# Fitting a minibinder to a helical face of a Francisellaceae glycosyltransferase

An exposed hydrophobic surface studded with charges poses a double problem: a binder has to cover the nonpolar side chains without burying polar groups that have no partner. The site studied here was such a surface, a mostly helical stretch of leucines, isoleucines and aromatic rings interspersed with lysines. It belongs to a glycosyltransferase-like 2 family protein from Francisellaceae, and the sequence used may represent a single domain.

Target sequence: MSNSQTQKVNYPLVTVITVVYNAKELLEETILSVLNQTYSNIEYIIVDGGSTDGTLDIIKKYQDKITKYISEPDQGIYDAMNKGIALAKGQWLNFMNAGDSFYSNDVLQKVFEHKFSKDEAVIYGNTDIGHKILKYKPSLNLQDMALGMMLCHQSTFYRLDRAIKYNLKYKICADQDFTMQYFKLGKKSKYLDMTISKYDLDGISSQNLNKILKEKFQINKSYNLSYLPVIKSYIISLLVKLRGYFRGY

Starting minibinder, 67 residues: MSESLKQFLKDFLKFFLRKNAPLIASSISKYDKSKSQDEKDEVIPDALAALLVSIKPIFKEFVKKRQ

The predicted pose of the binder on its target:
């Protein structure tokens, strides 16, 4: 009761988690994008996967402004994210991993100027990928995730829920499952039509297509959801790519 | 839909199923031999992913053979 009047209702504690492994050249921009936020009520946690390339020197450079860091081997990016969640004390989570950054210094201030209801637990916005701004569907629910849509987690804020963590069974699509756990619990999403983050693209999607499809089917099965939306989306994508073969019909 | 497109799609489906007959047969066998629900829950996702991934290369082969 005491915290509802003095808070802090309009300034929730936001935990930002940066996961890093051997990314010395990428980490500093990520750190600065967090430290330069005009929003002050930030818990900043860095989880290093046992780097050996001088990444720790970058972390130590900023250690007086980082709330906490740990460095130890992990079982991959989602394991490291779970370690960050276990340390988190904020009302909200964001994952700003090494190589990504907040879009501008006022992102957190603008996001948390909004009041969110108790059931609004997945807050998301747009992502700058360099040549365009990726925008997302204005309202997402469990059925929308069944299509295999992936939120950019760097552009997403999750209300901390101790029952929810990344399922390490999934190696590629654990972030989809992480969001779906919120919706399974009856939590709601809220879209903010603003750019939250800059996303540093990697090229893993095409070389892992078979594994991505397997995981999307497995995820839908685990929620008693149909495989059909994933199949349909993939077939439509193929028809677009193959449209030249059908012009004579 | 035109009759030539219908025939093209029928021919492709037949070709596709022939190319995937071993995968389909092994998937059915694996499902029937699975001893737990966890094992059964892996079979269909694995088979569906493999079938979907095979569409593009099999389609390109099919078109090439019709030239």
């Amino acid at each position: 009761m005491s915290n509802s009047q003095t808070q802090k209702v309009n300034y929730p504690l936001v935990t930002v988690i940066t996961v890093v492994y051997n990314a010395k050249e990428l980490l500093e921009e990520t750190i600065l994008s967090v430290l330069n936020q005009t929003y002050s009520n930030i818990e900043y946690i860095i989880v290093d996967g046992g780097s050996t390339d001088g990444t720790l020197d970058i972390i130590k450079k900023y250690q007086d402004k980082i709330t906490k860091y740990i460095s130890e081997p992990d079982q991959g990016i989602y394991d490291a994210m779970n370690k960050g969640i276990a340390l988190a004390k904020g009302q909200w989570l964001n994952f700003m991993n090494a190589g990504d950054s907040f879009y501008s210094n006022d992102v957190l201030q603008k996001v948390f100027e909004h009041k969110f209801s108790k059931d609004e637990a997945v807050i998301y916005g747009n992502t700058d990928i360099g040549h365009k701004i990726l925008k997302y569907k204005p309202s997402l629910n469990l059925q929308d995730m069944a299509l295999g849509m992936m939120l950019c987690h760097q552009s997403t804020f999750y209300r901390l829920d101790r029952a929810i963590k990344y399922n390490l069974k999934y190696k590629i699509c654990a972030d989809q499952d992480f969001t779906m756990q919120y919706f399974k619990l009856g939590k709601k999403s809220k879209y903010l039509d603003m750019t939250i983050s800059k996303y540093d693209l990697d090229g893993i999607s095409s070389q892992n297509l078979n594994k991505i499809l397997k995981e999307k089917f497995q995820i839908n099965k685990s929620y008693n959801l149909s495989y059909l939306p994933v199949i349909k989306s993939y077939i439509i994508s193929l028809l677009v790519k193959l449209r030249g073969y059908f012009r004579g019909y | 839909m035109s009759e030539s497109l219908k025939q093209f799609l029928k021919d492709f489906l037949k070709f596709f199923l022939r190319k995937n007959a071993p995968l389909i047969a092994s998937s059915i066998s694996k499902y029937d031999k699975s001893k737990s629900q966890d094992e059964k829950d892996e079979v269909i996702p694995d088979a569906l992913a493999a079938l979907l991934v095979s569409i593009k290369p099999i389609f390109k082969e099919f078109v090439k053979k019709r030239q």

Nothing was measured in a laboratory: every structure was computed, and each effect was judged by how a prediction rated the interface.

The binder's second helix lay along the site, while Leu5 and Phe8 of its first helix rested against the target's Phe246 and Tyr249. Each variant carried one substitution in the binder and was compared with the baseline, meaning the best design up to that point.

## The middle of the binding helix

L52I underperformed the starting design in silico. The binder's Leu52 had nestled among the target's Leu213, Phe217, Ile231 and Tyr234, with a backbone hydrogen bond to Tyr234. The isoleucine variant could not be placed reliably, so its contacts were unknown. Isoleucine is as hydrophobic as leucine but branches closer to the backbone, which suggested that shape mattered here.

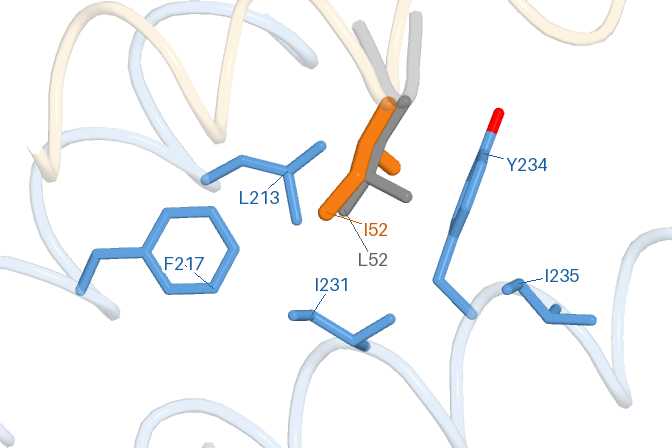
L52I, with the old side chain in gray, the new one in orange and the target's Leu213, Phe217, Ile231, Tyr234 and Ile235 in blue. Only one of the repeated predictions is pictured each time, with dashes for its possible hydrogen bonds; some don't hold up in repeat predictions, and the text doesn't count them.

With L52Q, predicted affinity decreased, and the binding mode was again uncertain. Glutamine has the length to reach the target residues that surrounded Leu52, but it ends in a polar amide. Burying that group in largely nonpolar surroundings would probably cost more in lost hydration than it returned.

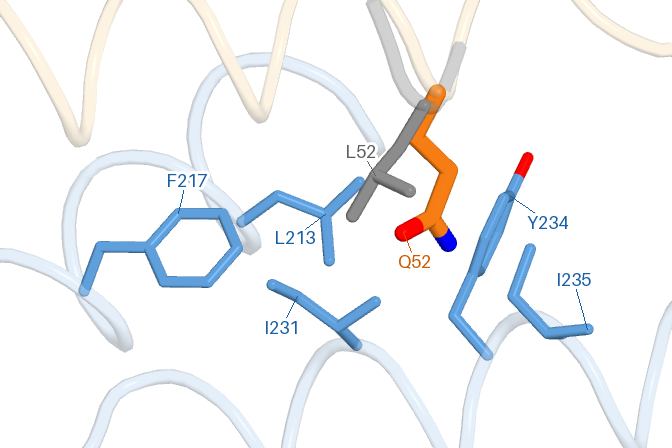
L52Q superimposed on the baseline pose, near the target's Leu213, Phe217, Ile231 and Tyr234.

## Toward the two ends of the helix

P45L was predicted to be tolerated, with no gain to justify keeping it. The binder's Pro45 had touched the target's Phe217, Gln218 and Tyr227. Leucine offers more nonpolar surface and generally suits a helix better, but no dependable pose emerged to show whether that surface reached the target.

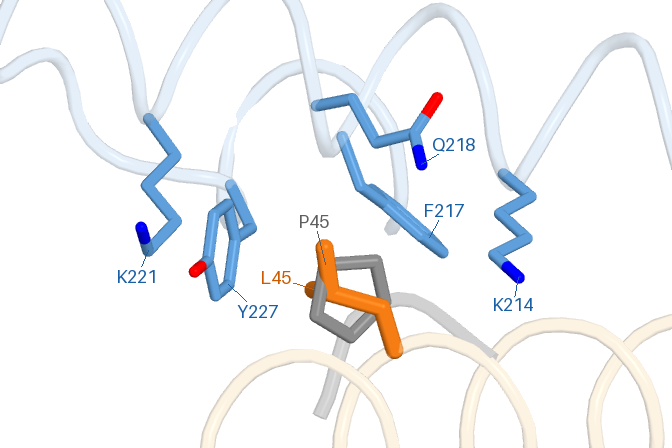
P45L beside the target's Lys214, Phe217, Gln218, Lys221 and Tyr227.

D41E left predicted affinity about the same and was not retained. The binder's Asp41 had leaned against the target's Lys221. Glutamate preserves the negative charge on a longer side chain, which a flexible lysine might readily accommodate, although the variant's placement was too uncertain to confirm this.

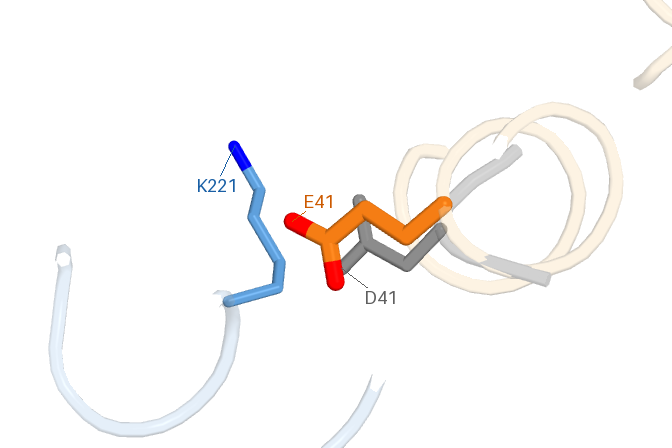
D41E next to the target's Lys221.

V63K was predicted to be harmless, and the baseline kept its valine. Near the far end of the helix, the binder's Val63 had rested on the target's Tyr245, and lysine did likewise. At such an edge position, the hydrocarbon stem of lysine can plausibly cover a ring while its charged tip stays in water.

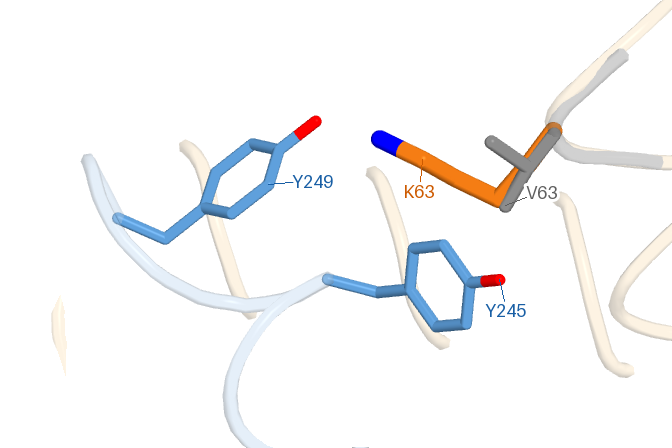
Binder substitution V63K with the target's Tyr245 and Tyr249.

## Opposite the target's aromatic rings

L48F was predicted to be damaging. The binder's Leu48 had fitted against the target's Phe217 and Tyr227, whereas the phenylalanine variant had no well-defined position on the target. Adding a ring beside other rings can look attractive, but a broad, rigid side chain may not have fitted the space that leucine occupied.

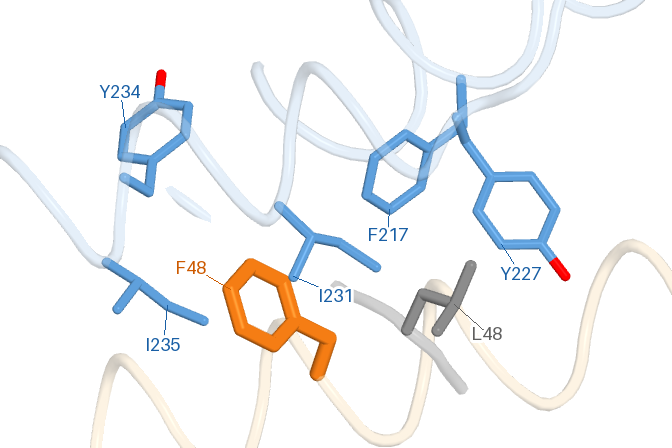
L48F alongside the target's Phe217, Tyr227, Ile231, Tyr234 and Ile235.

F59V performed about as well as the baseline in silico and was set aside. The binder's Phe59 had covered the target's Leu242, Tyr245 and Phe246, so a much smaller side chain might have been expected to leave a costly gap. With no reliable model of the variant's contacts, its tolerance went unexplained.

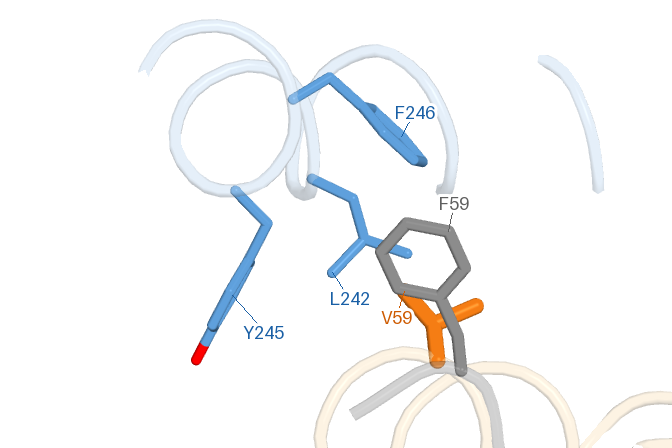
F59V facing the target's Leu242, Tyr245 and Phe246.

## The rim near the target's Tyr227 and Gln218

Predicted affinity fell with I44S. The binder's Ile44 had lain against the target's Tyr227, and the serine variant could not be positioned with confidence. Serine is both smaller and more polar, so it would probably have left that ring less well covered.

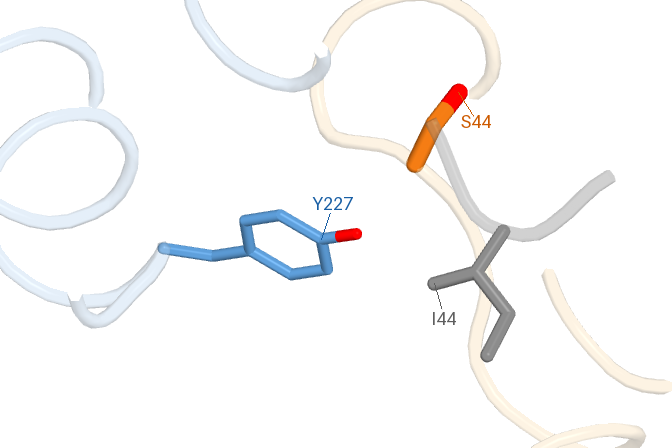
I44S overlaid on the baseline pose, with the target's Tyr227.

E42I was predicted to be harmful. The binder's Glu42 had formed a hydrogen bond with the target's Gln218, which an isoleucine side chain cannot do. The new pose was unresolved, but the loss of a polar partner and a negative charge near a lysine-rich surface offered a reasonable explanation.

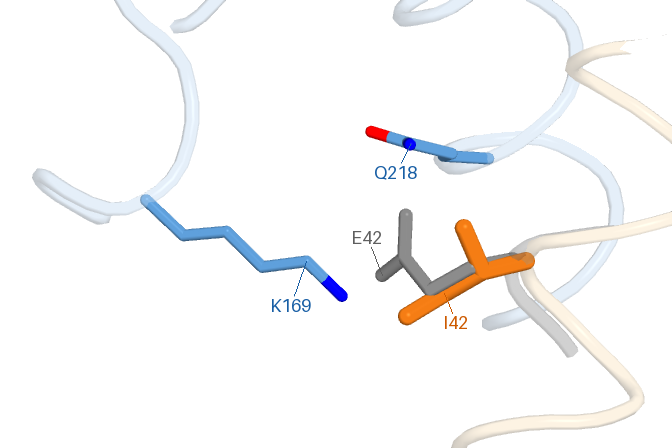
E42I mapped onto the baseline pose, near the target's Lys169 and Gln218.

I44K underperformed in silico and yielded no trustworthy binding mode. Lysine is long enough that it might have replaced some of the contact between the binder's Ile44 and the target's Tyr227, but it brings positive charge to an already basic site. Together with serine, it suggested that this baseline preferred a nonpolar residue at position 44.

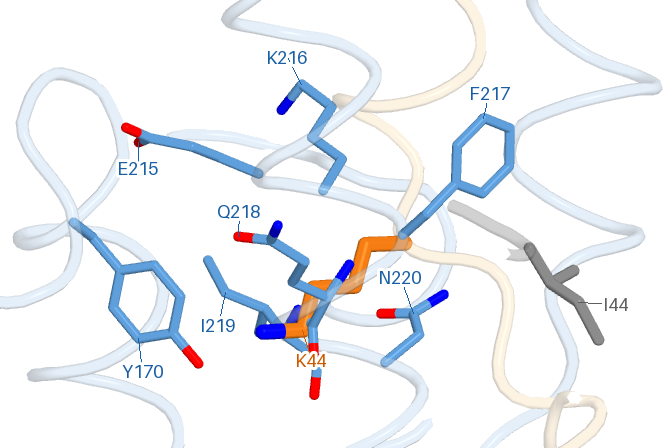
I44K laid onto the baseline pose, with the target's Tyr170 and the stretch from Glu215 to Asn220.

## The central pocket and the flanking lysines

L52A lowered predicted affinity, and its pose remained uncertain. Alanine favors helices, but its methyl group could hardly fill the space that the binder's Leu52 had occupied among the target's Leu213, Phe217, Ile231 and Tyr234. Since isoleucine and glutamine had also fallen short, the pocket appeared to select for size, shape and nonpolar character together.

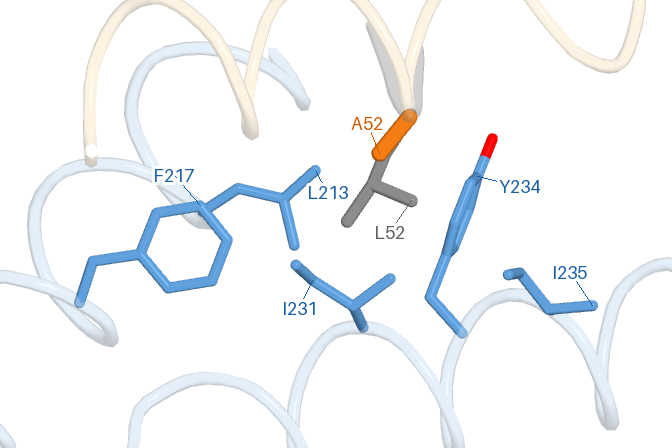
L52A amid the target's Leu213, Phe217, Ile231 and Tyr234.

E42D was predicted to be tolerated, without displacing the baseline. The binder's Glu42 had hydrogen-bonded to the target's Gln218; aspartate instead rested against that residue and formed a salt bridge with the target's Lys169. Set beside the isoleucine result, this implied that an acidic group mattered more than its exact partner.

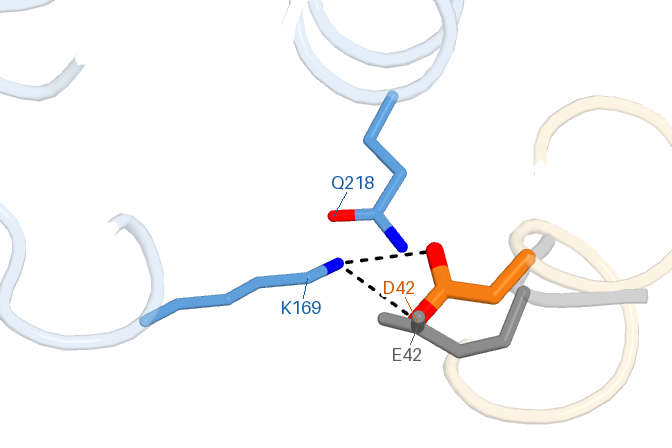
E42D with the target's Lys169 and Gln218.

K56E outperformed the baseline in silico by a wide margin. The binder's Lys56 had touched the target's Leu238. Glutamate preserved that contact, reached the target's Lys241 and formed a salt bridge with it. The charge reversal probably turned repulsion between nearby lysines into attraction, while the side chain's nonpolar stem still covered the leucine. This variant became the baseline, and Glu56 was carried forward.

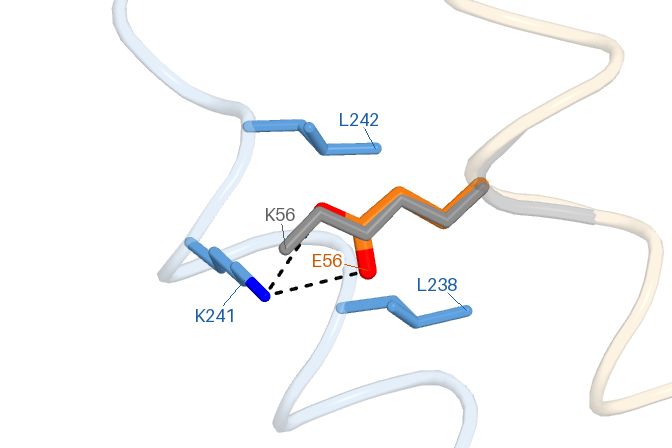
K56E beside the target's Leu238, Lys241 and Leu242.

## Along the hydrophobic strip

L48M, made on the K56E baseline, was predicted to be damaging. Methionine retained the contacts of the binder's Leu48 with the target's Phe217 and Tyr227 and also reached Ile231. Elsewhere, the binder's Ser4 lost touch with the target's Tyr249. These changes did not clearly explain the decline, though the results for methionine and phenylalanine were both consistent with a preference for leucine's compact, branched shape.

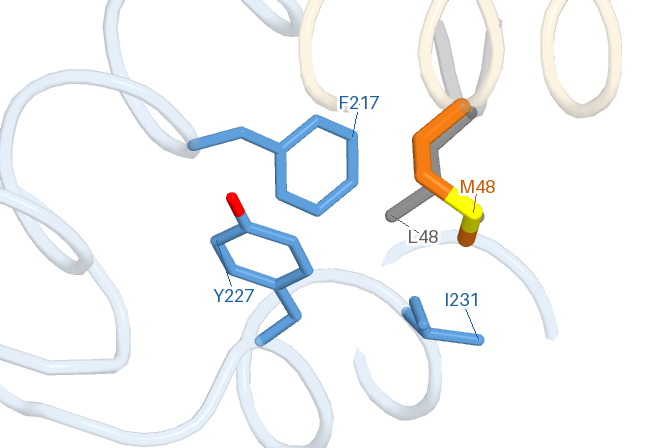
L48M against the target's Phe217, Tyr227 and Ile231.

K60V made no appreciable difference to predicted affinity and was not adopted. The binder's Lys60 had only grazed the target's Leu242 and Tyr245, and valine merely brushed Tyr245. Removing a positive charge apparently achieved little at a position so loosely engaged.

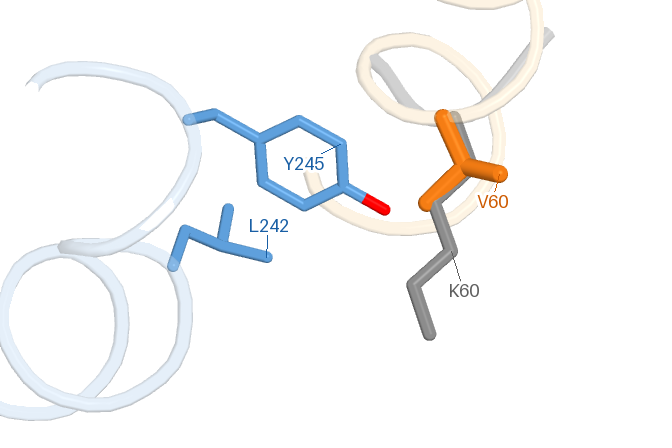
K60V near the target's Leu242 and Tyr245.

P45I was predicted to be advantageous. In this baseline, the binder's Pro45 had contacted the target's Phe217 and Gln218; isoleucine kept both and extended to Lys214 and Tyr227. The binder's Asp38 and Asp41 also gained salt bridges with the target's Lys221. In exchange, the binder lost a salt bridge from Glu42 to the target's Lys169, along with the packing of Ile44 on Tyr227 and of Asp46 on Lys214.

Fuller nonpolar coverage and the rearranged charge pairs may both have contributed. The earlier neutral result with leucine suggested that simply removing proline was not enough, although that variant had lacked Glu56. The design with Ile45 and Glu56 became the baseline.

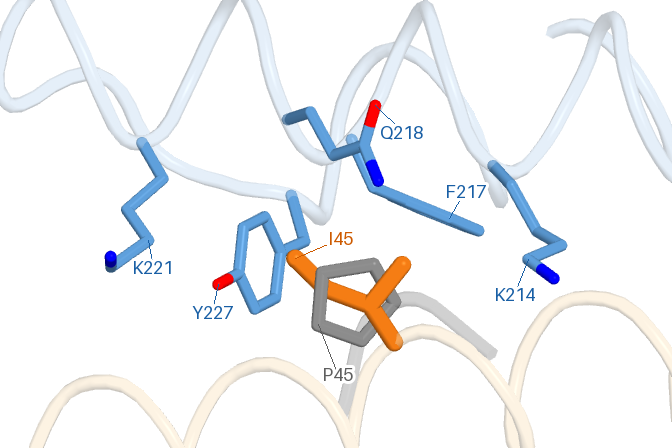
P45I among the target's Lys214, Phe217, Gln218, Lys221 and Tyr227.

I55Q was predicted to be harmful. Like the binder's Ile55, glutamine lay against the target's Leu238, and the backbone of the binder's Leu52 even regained its hydrogen bond to the target's Tyr234. The likely cost was placing a polar amide against a leucine, which offers it no hydrogen-bonding partner on its side chain.

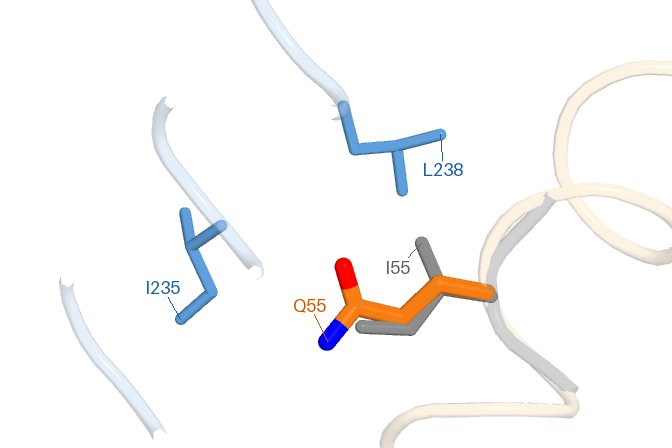
I55Q with the target's Ile235 and Leu238.

Predicted affinity decreased with I45T. Threonine still touched the target's Phe217, Gln218 and Tyr227, but lacked isoleucine's contact with Lys214. That lysine instead gained a salt bridge from the binder's Glu42 and packing from Asp46, while the binder's Asp38 lost its salt bridge to the target's Lys221. Threonine branches at the same carbon as isoleucine, so branching alone seemed insufficient, and the larger nonpolar side chain probably mattered.

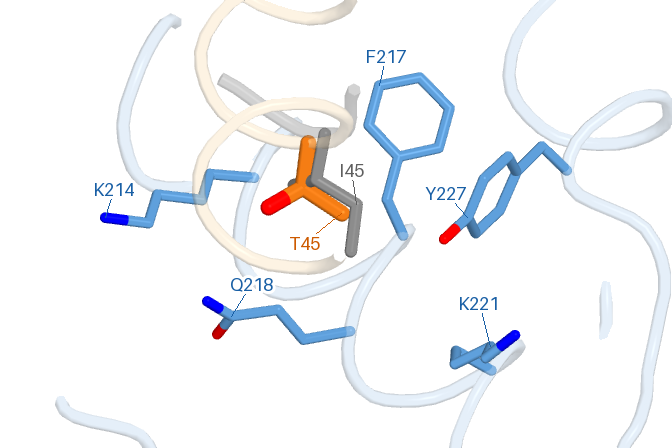
I45T facing the target's Lys214, Phe217, Gln218, Lys221 and Tyr227.

## The interface as a whole

The best design overall combined K56E and P45I. It far outperformed the starting minibinder in silico, and its interface was modelled with confidence.

Final sequence: MSESLKQFLKDFLKFFLRKNAPLIASSISKYDKSKSQDEKDEVIIDALAALLVSIEPIFKEFVKKRQ

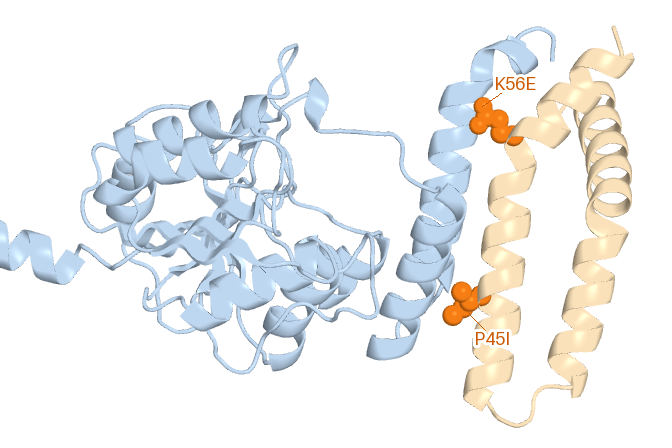
The final complex, with the target in pale blue, the binder in pale orange and the substituted side chains, Ile45 and Glu56, as orange spheres.

The predictions favored a closely fitted aliphatic strip on the binder's second helix. Leucine was preferred at position 52, in the pocket formed by the target's Leu213, Phe217, Ile231 and Tyr234, and at position 48, against Phe217 and Tyr227. Isoleucine suited position 45, between the target's Lys214 and Tyr227, and position 55, against Leu238. The binder's Leu5 and Phe8 covered the target's Phe246 and Tyr249, but their requirements went untested.

Around that strip, the predictions favored acidic side chains facing the target's lysines, above all Glu56 opposite Lys241. Either acidic residue served at binder positions 41 and 42, and in the final model the binder's Asp38 and Asp41 paired with the target's Lys221, and Asp46 with Lys214. Binder positions 59, 60 and 63 each tolerated the one replacement tried.

The choices predicted to be harmful, and so best avoided, were the polar or charged replacements at binder positions 44, 45, 52 and 55, changes of size or shape at 48 and 52, a hydrophobic residue at 42, and a lysine at 56 facing the target's own Lys241.